# Editing an antibody Fv against ribosomal protein L18

The antibody covered a surface made of a helix, the tail that follows it and several neighbouring loops on 50S ribosomal protein L18 from Trebouxiophyceae. All structures were computed, and each outcome describes how binding was predicted to change, with nothing measured.

Target sequence: MASVAQAGLKELQLKLFISNKYAYAQIVRASDGNILAAASTIEKGARDGLIGSAVDKSACSRVGELLAERAVGAGIDGVSWQRKQGQRYHGRVASLITSMQKSGLTLV

Starting Fv: VH: QVQLVESGGGVVQPGRSLRLSCASSGFTVSDYQMHWVRQPPGKGLEWVAFIFRLTGDAYYSDSVKGRFTISRDNSKNTVYLQMNSLRAEDTALYYCARNGPSGETRSYMLYWGQGTLVTVSS VL: EIVLTQSPSSLSASVQDRVTITCRASQVISIQLAWFQQKPGKAPKLLIYAADKLQSGVPSRFRGSGSGTDFTLTISSLQPEDFATYYCQQSLIVPRTFGGGTKVDIK

Here is the predicted structure of the unmutated complex.
Amino acid sequence: MASVAQAGLKELQLKLFISNKYAYAQIVRASDGNILAAASTIEKGARDGLIGSAVDKSACSRVGELLAERAVGAGIDGVSWQRKQGQRYHGRVASLITSMQKSGLTLV
Amino acid sequence: QVQLVESGGGVVQPGRSLRLSCASSGFTVSDYQMHWVRQPPGKGLEWVAFIFRLTGDAYYSDSVKGRFTISRDNSKNTVYLQMNSLRAEDTALYYCARNGPSGETRSYMLYWGQGTLVTVSS
Amino acid sequence: EIVLTQSPSSLSASVQDRVTITCRASQVISIQLAWFQQKPGKAPKLLIYAADKLQSGVPSRFRGSGSGTDFTLTISSLQPEDFATYYCQQSLIVPRTFGGGTKVDIK
């Protein structure tokens, strides 16, 4: 009945893998390593709607949208993102995260 | 028409408790992230807490974590802020706020109530 | 936590002046910034979201700009109803944080 503790919300971790060819995002539960939702630019649905390269800002925005749609459908409201060495919050990463948040998934 | 009306403010002594209500109309509270934001007299805005729409999970600022609880009652379309162990620094006008409906406004506090004043003094 | 530093904390201006207010974030927040207007005794009103997008019903003399860490609110021709306090607010991550505010007074 009481809401989940703040630390419990951080158990759901956003992992981003963005290369010069593909973008892949997943939500992982830290306690058991299970992948609860995922999306990528190489999926048929994501690729069919793309204009330009598979990893441009538009492609990453689509990945964010798909990930959030799947996460929300699974009852997930928010995720924590542990930024990896070398990842910056701009460009393609920012496009993915912005689109994710527009679609209802919050960073905690 | 979206409307938020806060109530339950008043004067209380330090260490006491108070519950604020945000009576909402024109939308269903469980469809949106709902926030509490406070403003000490003559000072700036400080975010306090929010409640997620899907899970009902709550998140708090460090200044209130462990003492305040945000909750909602969907049958009354109302959000609450239970404030325990009140301190002088909790004196503020408390606003209830709702995020925008969709798209680019979804992450921003678009609708606000009028606020309810809480004064914590000996 | 992301700290927002507004400058100036206050200013005086005349009707039809151009007013510029800045907000600097302690971390990169890309475009996840909003501007609010607050008049005495009233709740904050959303003016600008996503750094540069004008909320419905807000006059076009208000303009937001910036990305990353440095953001600006500009009022191109100040009107009597614009004398208020302005706050920036980051919407990238919880906890949400506000700038300290900029009070715009009549000269």

Antibody residues carry HC for the heavy chain or LC for the light chain, and residues without a prefix belong to the target. Numbering runs sequentially along each chain and follows no antibody scheme.

## Variant 1: HC Y59Q and LC L92V

HC Y59Q with LC L92V was far inferior to the starting design by the score. The CDR-H2 tyrosine had rested against Q6, L9 and V108, while the CDR-L3 leucine lay against Y89 and L107 and hydrogen-bonded to Q101 through its backbone. The variant could not be placed reliably on the target. Both edits removed nonpolar surface, a plausible cost, but their effects could not be separated.

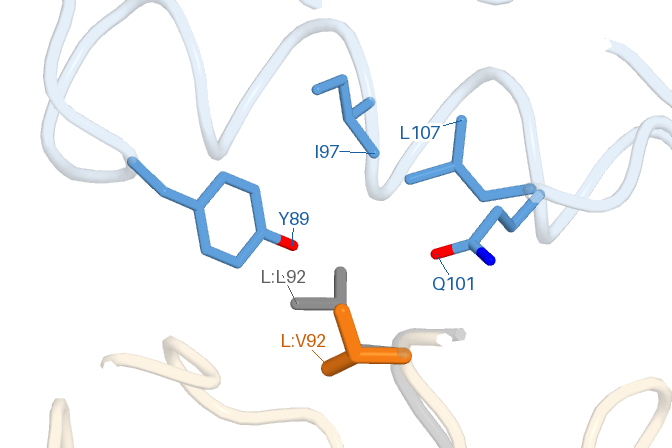
LC L92V, laid onto the earlier pose, with the old side chain gray, the new one orange and target Y89, I97, Q101 and L107 blue. These views use one predicted model apiece and draw its polar contacts as dashes; the text goes by what most predictions agree on, which may be fewer bonds.

## Variant 2: LC I93T

LC I93T was superior by the score and was carried forward. This CDR-L3 isoleucine had packed against L107 and V108 in the target's tail. Threonine instead hydrogen-bonded to the L107 backbone, suggesting that a small polar group suited the accessible main chain there. Elsewhere, LC I31 gained contact with T98, while the losses included a backbone hydrogen bond between LC V94 and L107.

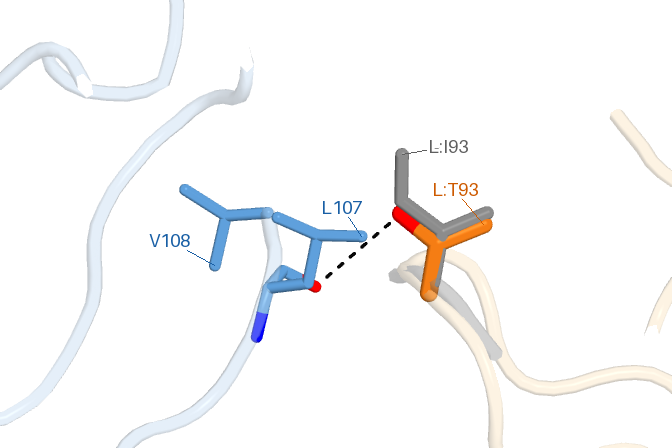
LC I93T beside target L107 and V108.

## Variant 3: HC A58L and HC G103H

Combining HC A58L and HC G103H gave a variant far inferior by the score to the best design so far. The CDR-H2 alanine had made no consistent target contact, and the CDR-H3 glycine had only grazed K102. No dependable binding mode emerged. Added bulk at either site may have disturbed a loop.

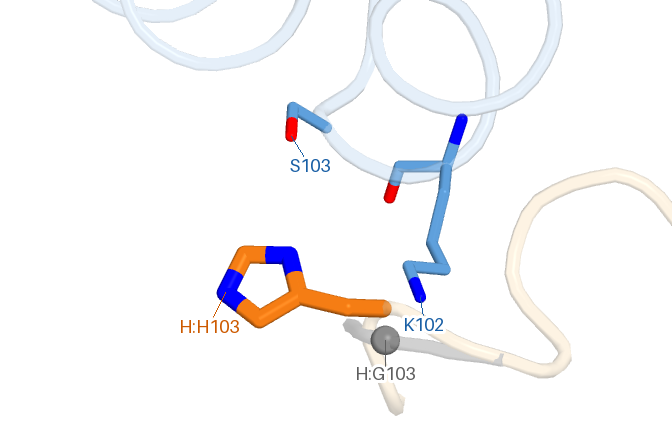
HC G103H, overlaid on the earlier pose, with target K102 and S103.

## Variant 4: HC R53L

By the score, HC R53L was far inferior. The CDR-H2 arginine had only brushed V72 and D77, yet with leucine the antibody's placement became uncertain. Such slight contacts did not explain the drop, though a branched, hydrophobic side chain may have suited the loop poorly.

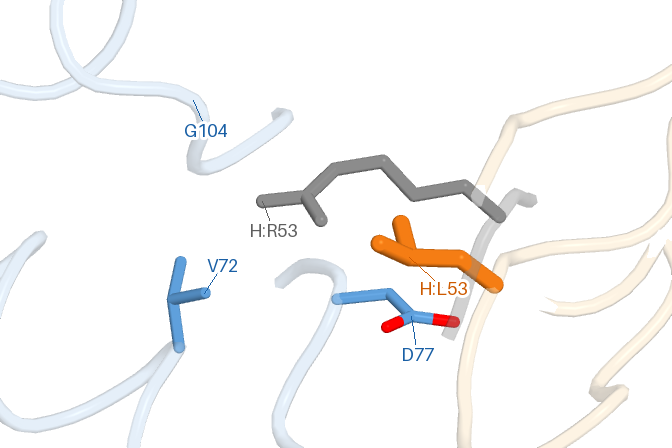
HC R53L with target V72, D77 and G104.

## Variant 5: HC T55S

HC T55S proved far inferior by the score. The CDR-H2 threonine had hydrogen-bonded to D77 through both backbone and side chain, and the variant yielded no trustworthy complex. Serine keeps the hydroxyl but lacks the methyl group, so threonine's branching may have helped hold the geometry for those bonds.

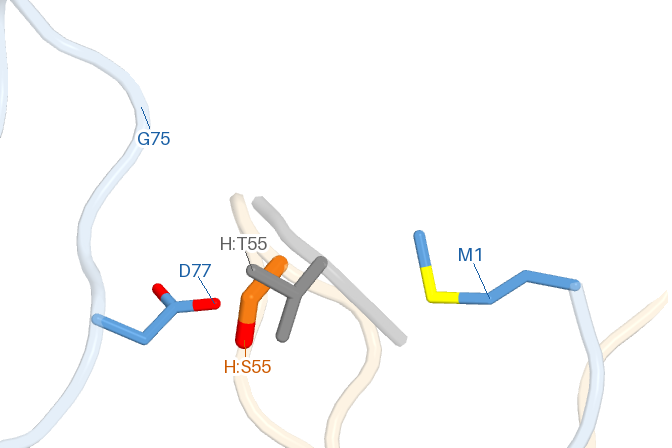
HC T55S, laid onto the earlier pose, with target M1, G75 and D77.

## Variant 6: HC G103W

With HC G103W, the design was far inferior by the score. Glycine had made only glancing contact with K102, and the tryptophan variant had no reliable pose. The large ring may have lacked room beside the target helix, or CDR-H3 may have needed backbone angles that glycine adopts most easily.

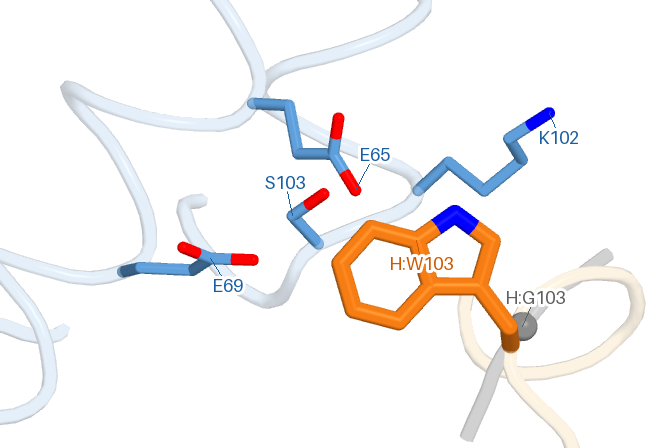
HC G103W, overlaid on the earlier pose, with target E65, E69, K102 and S103.

## Variant 7: HC F52W

The HC F52W variant was far inferior by the score. The CDR-H2 phenylalanine had lain across D77, G78, T106 and V108, spanning a target loop and the tail. With tryptophan the complex could not be modelled confidently, perhaps because the wider ring did not fit there.

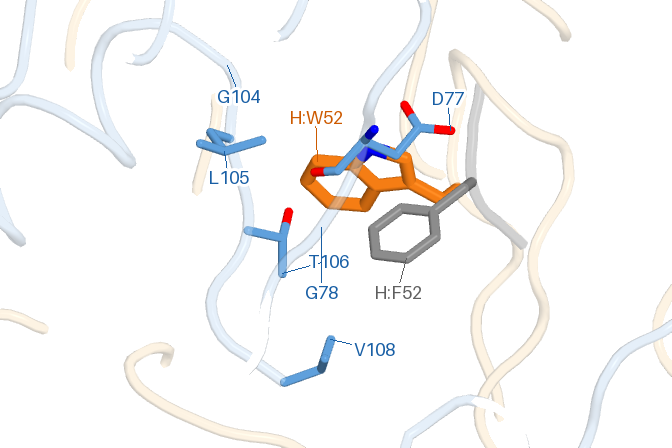
HC F52W, laid onto the earlier pose, with target D77, G78, G104, L105, T106 and V108.

## Variant 8: HC A58L

On its own, HC A58L was far inferior by the score. Alanine had no lasting target contact to lose, yet leucine left the docking unresolved, which hinted at a disturbance within the antibody. This edit could have sufficed for the result of variant 3, so the effect of HC G103H remained unknown.

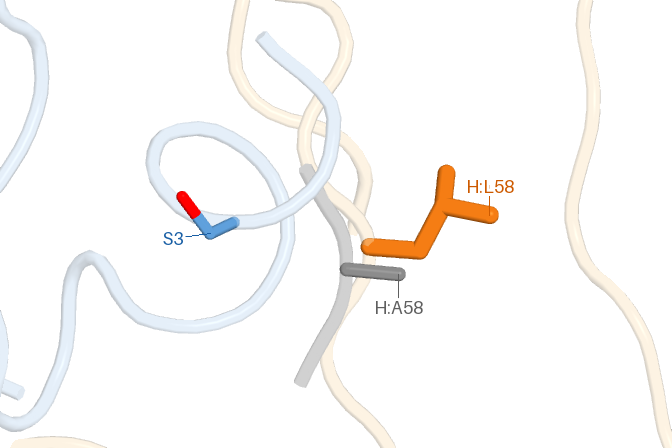
HC A58L with target S3.

## Variant 9: HC Q33E

HC Q33E was superior by the score and became part of the best design so far. Glutamine and glutamate at this CDR-H1 position both hydrogen-bonded to T106, but the carboxylate may have been the better acceptor. Around it, HC F50 gained packing against T106, HC F52 reached L9, and HC S102 bonded to the K102 backbone. HC R106 lost its contacts with K102 and S103, and LC I31 lost T98, so the benefit may also have reflected a wider adjustment.

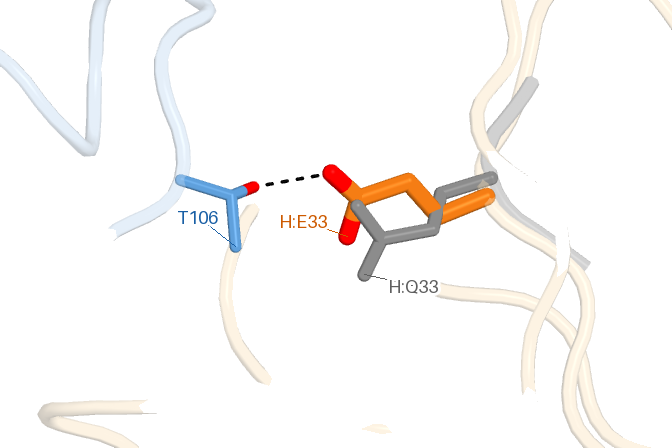
HC Q33E beside target T106.

## Variant 10: HC F52L and LC I31D

Together, HC F52L and LC I31D were superior by the score, and both were kept. Leucine retained phenylalanine's contacts with D77, T106 and V108 while giving up L9 and G78. In CDR-L1, aspartate just reached T98, where isoleucine had by then no stable contact.

HC E33 gained packing against T106, HC F50 reached V108, and the HC R53 backbone bonded to D77, although CDR-L3 lost some contact with L107. The smaller leucine may have let CDR-H2 settle closer, but neither edit was tested alone.

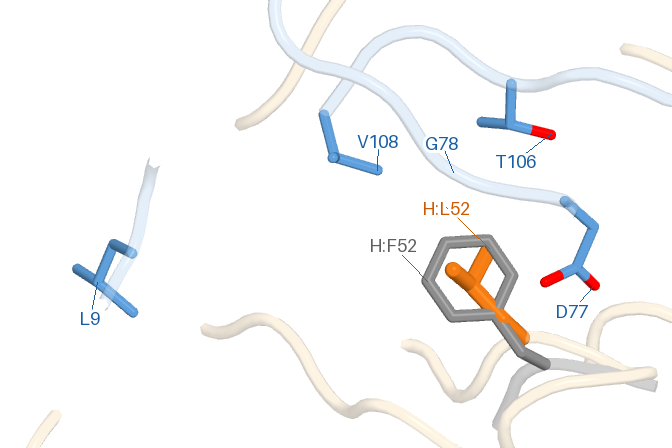
HC F52L among target L9, D77, G78, T106 and V108.

## Variant 11: HC L52F and LC L92F

Pairing the reversion HC L52F with LC L92F was inferior by the score. HC F52 regained G78, and LC F92 kept leucine's contacts with Y89, L107 and Q101. CDR-L3 recovered contacts with L107, while the heavy-chain gains of variant 10 disappeared. That trade may have been unfavorable, though it could not be assigned to either edit.

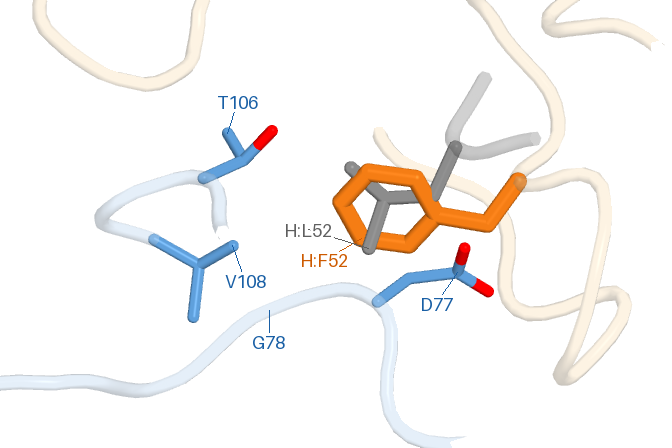
HC L52F with target D77, G78, T106 and V108.

## Variant 12: LC D31E

LC D31E was about level with the best design so far by the score and was not adopted. Aspartate had skimmed T98, and the longer glutamate found no steady partner. The length of an acid at this peripheral site appeared to matter little.

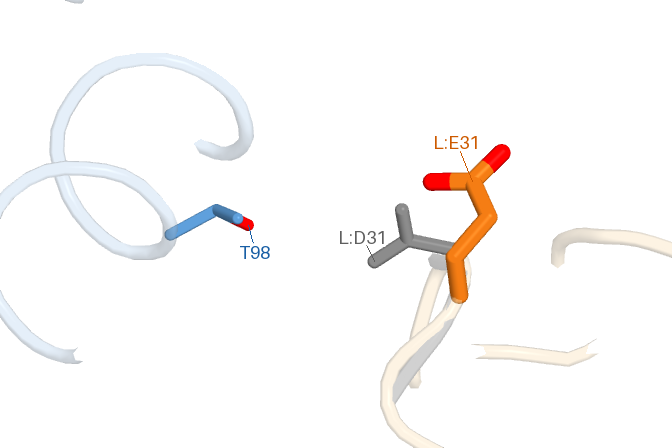
LC D31E with target T98.

## Variant 13: HC D57S

The score was essentially unchanged by HC D57S, so aspartate stayed. It had made no consistent target contact, and serine only grazed A5. The charge at this CDR-H2 position seemed to contribute little.

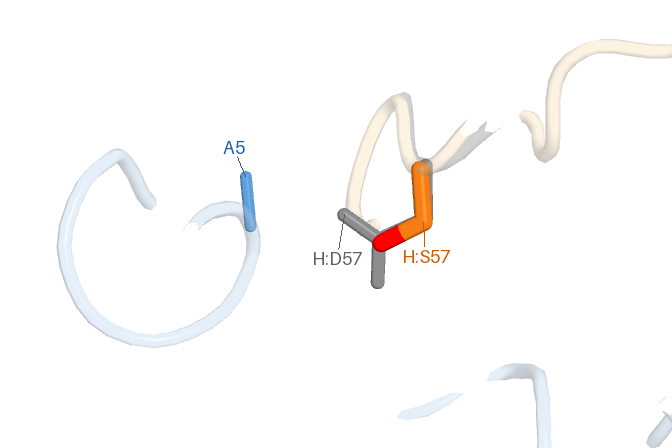
HC D57S with target A5.

## Variant 14: HC L54Y

HC L54Y came out far inferior by the score. The CDR-H2 leucine had nestled against V72, G75 and D77. Tyrosine kept V72 and D77, including the backbone hydrogen bond to D77, but lost G75. HC R53 gained a bond to the G104 backbone, while HC S102 and HC G103 lost theirs to K102. The longer aromatic side chain may have shifted the heavy chain at the expense of CDR-H3.

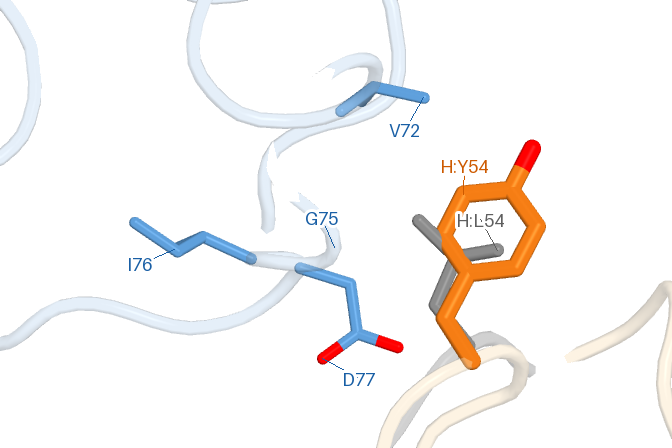
HC L54Y beside target V72, G75, I76 and D77.

## Variant 15: HC R53S

By the score, HC R53S was comparable to the best design so far, which stayed as it was. Serine preserved the hydrogen bond to D77, which came from the antibody backbone, and HC L54 gained contact with I76. Arginine thus appeared dispensable here. The HC R53L result may have reflected a problem with leucine itself, although that edit was made in an earlier design.

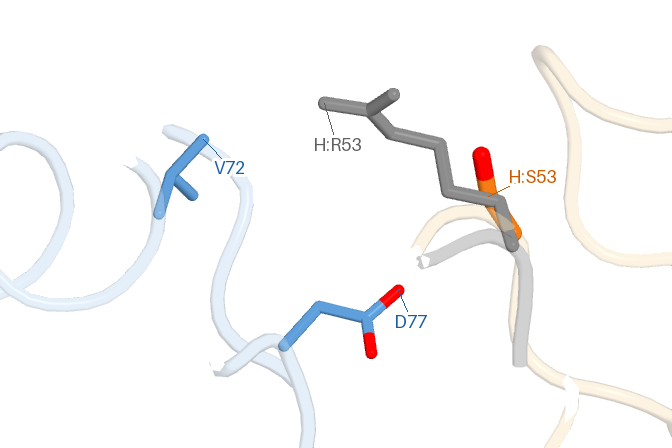
HC R53S with target V72 and D77.

## Variant 16: LC L92M

LC L92M was inferior by the score. Methionine lay against W81, abandoning leucine's packing with Y89 and L107 and its backbone bond to Q101. LC T93 and LC R96 gained hydrogen bonds to the tail's backbone, but CDR-H3 lost bonds to Q101 and K102. The flexible, unbranched side chain may have favored a seating that engaged the helix less well.

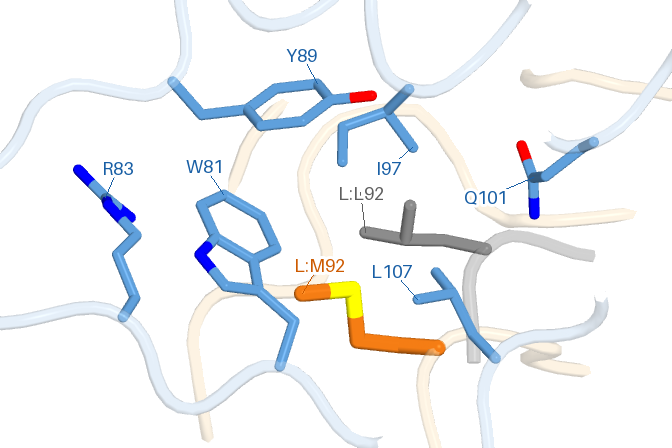
LC L92M among target W81, R83, Y89, I97, Q101 and L107.

## Variant 17: HC L54P

Introducing HC L54P made the design far inferior by the score. Leucine's packing against V72, G75 and D77 dwindled to faint contact with G75 and I76, and the backbone bond to D77 vanished. HC E33 also stopped packing against T106. Proline has no amide hydrogen to donate and restricts the backbone, which probably disrupted the loop's hold on D77.

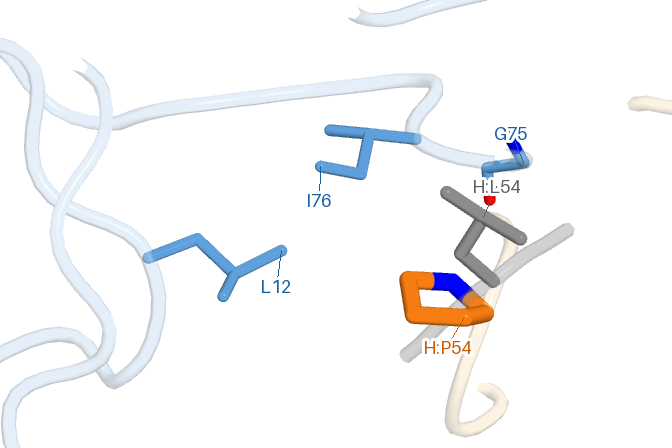
HC L54P, with the old binder laid onto the new pose, beside target L12, G75 and I76.

## Variant 18: LC V94K

The LC V94K variant was far inferior by the score. Lysine packed against V108 as the CDR-L3 valine had, and the losses appeared on the heavy chain. The HC T55 side chain lost its hydrogen bond to D77, and HC S102 and HC G103 lost theirs to K102. Accommodating a long, charged residue at the tail may have tilted the whole Fv.

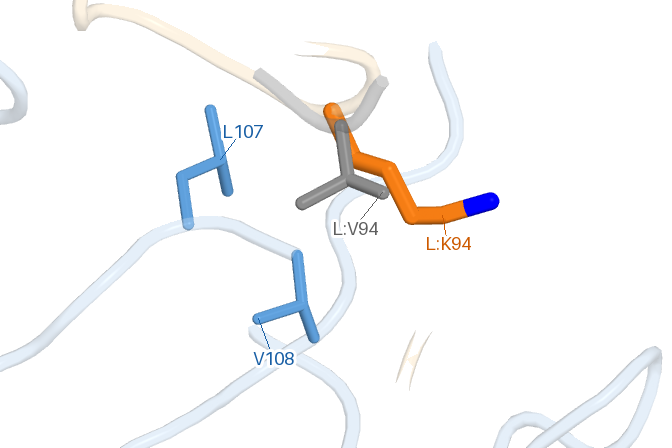
LC V94K beside target L107 and V108.

## The final design: HC Q33E, HC F52L, LC I31D and LC I93T

Variant 10 was the best design overall. It was far superior to the start by the score, and its interface was predicted with confidence.

Final Fv: VH: QVQLVESGGGVVQPGRSLRLSCASSGFTVSDYEMHWVRQPPGKGLEWVAFILRLTGDAYYSDSVKGRFTISRDNSKNTVYLQMNSLRAEDTALYYCARNGPSGETRSYMLYWGQGTLVTVSS VL: EIVLTQSPSSLSASVQDRVTITCRASQVISDQLAWFQQKPGKAPKLLIYAADKLQSGVPSRFRGSGSGTDFTLTISSLQPEDFATYYCQQSLTVPRTFGGGTKVDIK

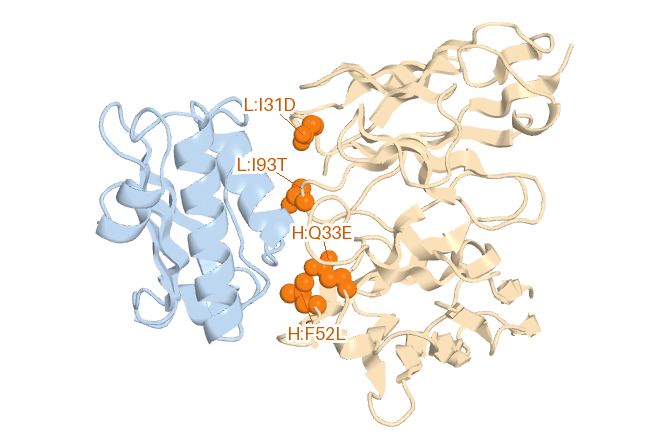
The final complex, with the target pale blue, the binder pale orange and the side chains that differ from the start as orange spheres.

## What this target wanted from a binder

The predictions favored a CDR-H2 that held D77 through the backbone of HC R53, HC L54 and HC T55 and through the threonine's hydroxyl, with HC L54 fitted against V72 and G75. At the tail, they favored the carboxylate of HC E33 beside T106, a small hydroxyl-bearing residue in LC T93, and nonpolar packing from HC F50, HC L52, HC Y59 and LC V94. The benefit of HC L52 was seen only alongside LC D31.

Along the helix, the modelled interface used hydrogen bonds from HC S102, HC G103, HC R106 and LC Q32, plus a salt bridge from HC E104 to K102. The branched, nonpolar LC L92 spanned Y89 and L107, while CDR-L1 also met R83 and Y89.

The predictions disfavored tryptophan at HC 52 or HC 103, leucine at HC 53 or HC 58, tyrosine or proline at HC 54, serine at HC 55, methionine at LC 92 and lysine at LC 94. They tolerated polar swaps at HC 53, HC 57 and LC 31. Overall, they favored closely fitting side chains that left the hydrogen bonds to D77 and the helix intact.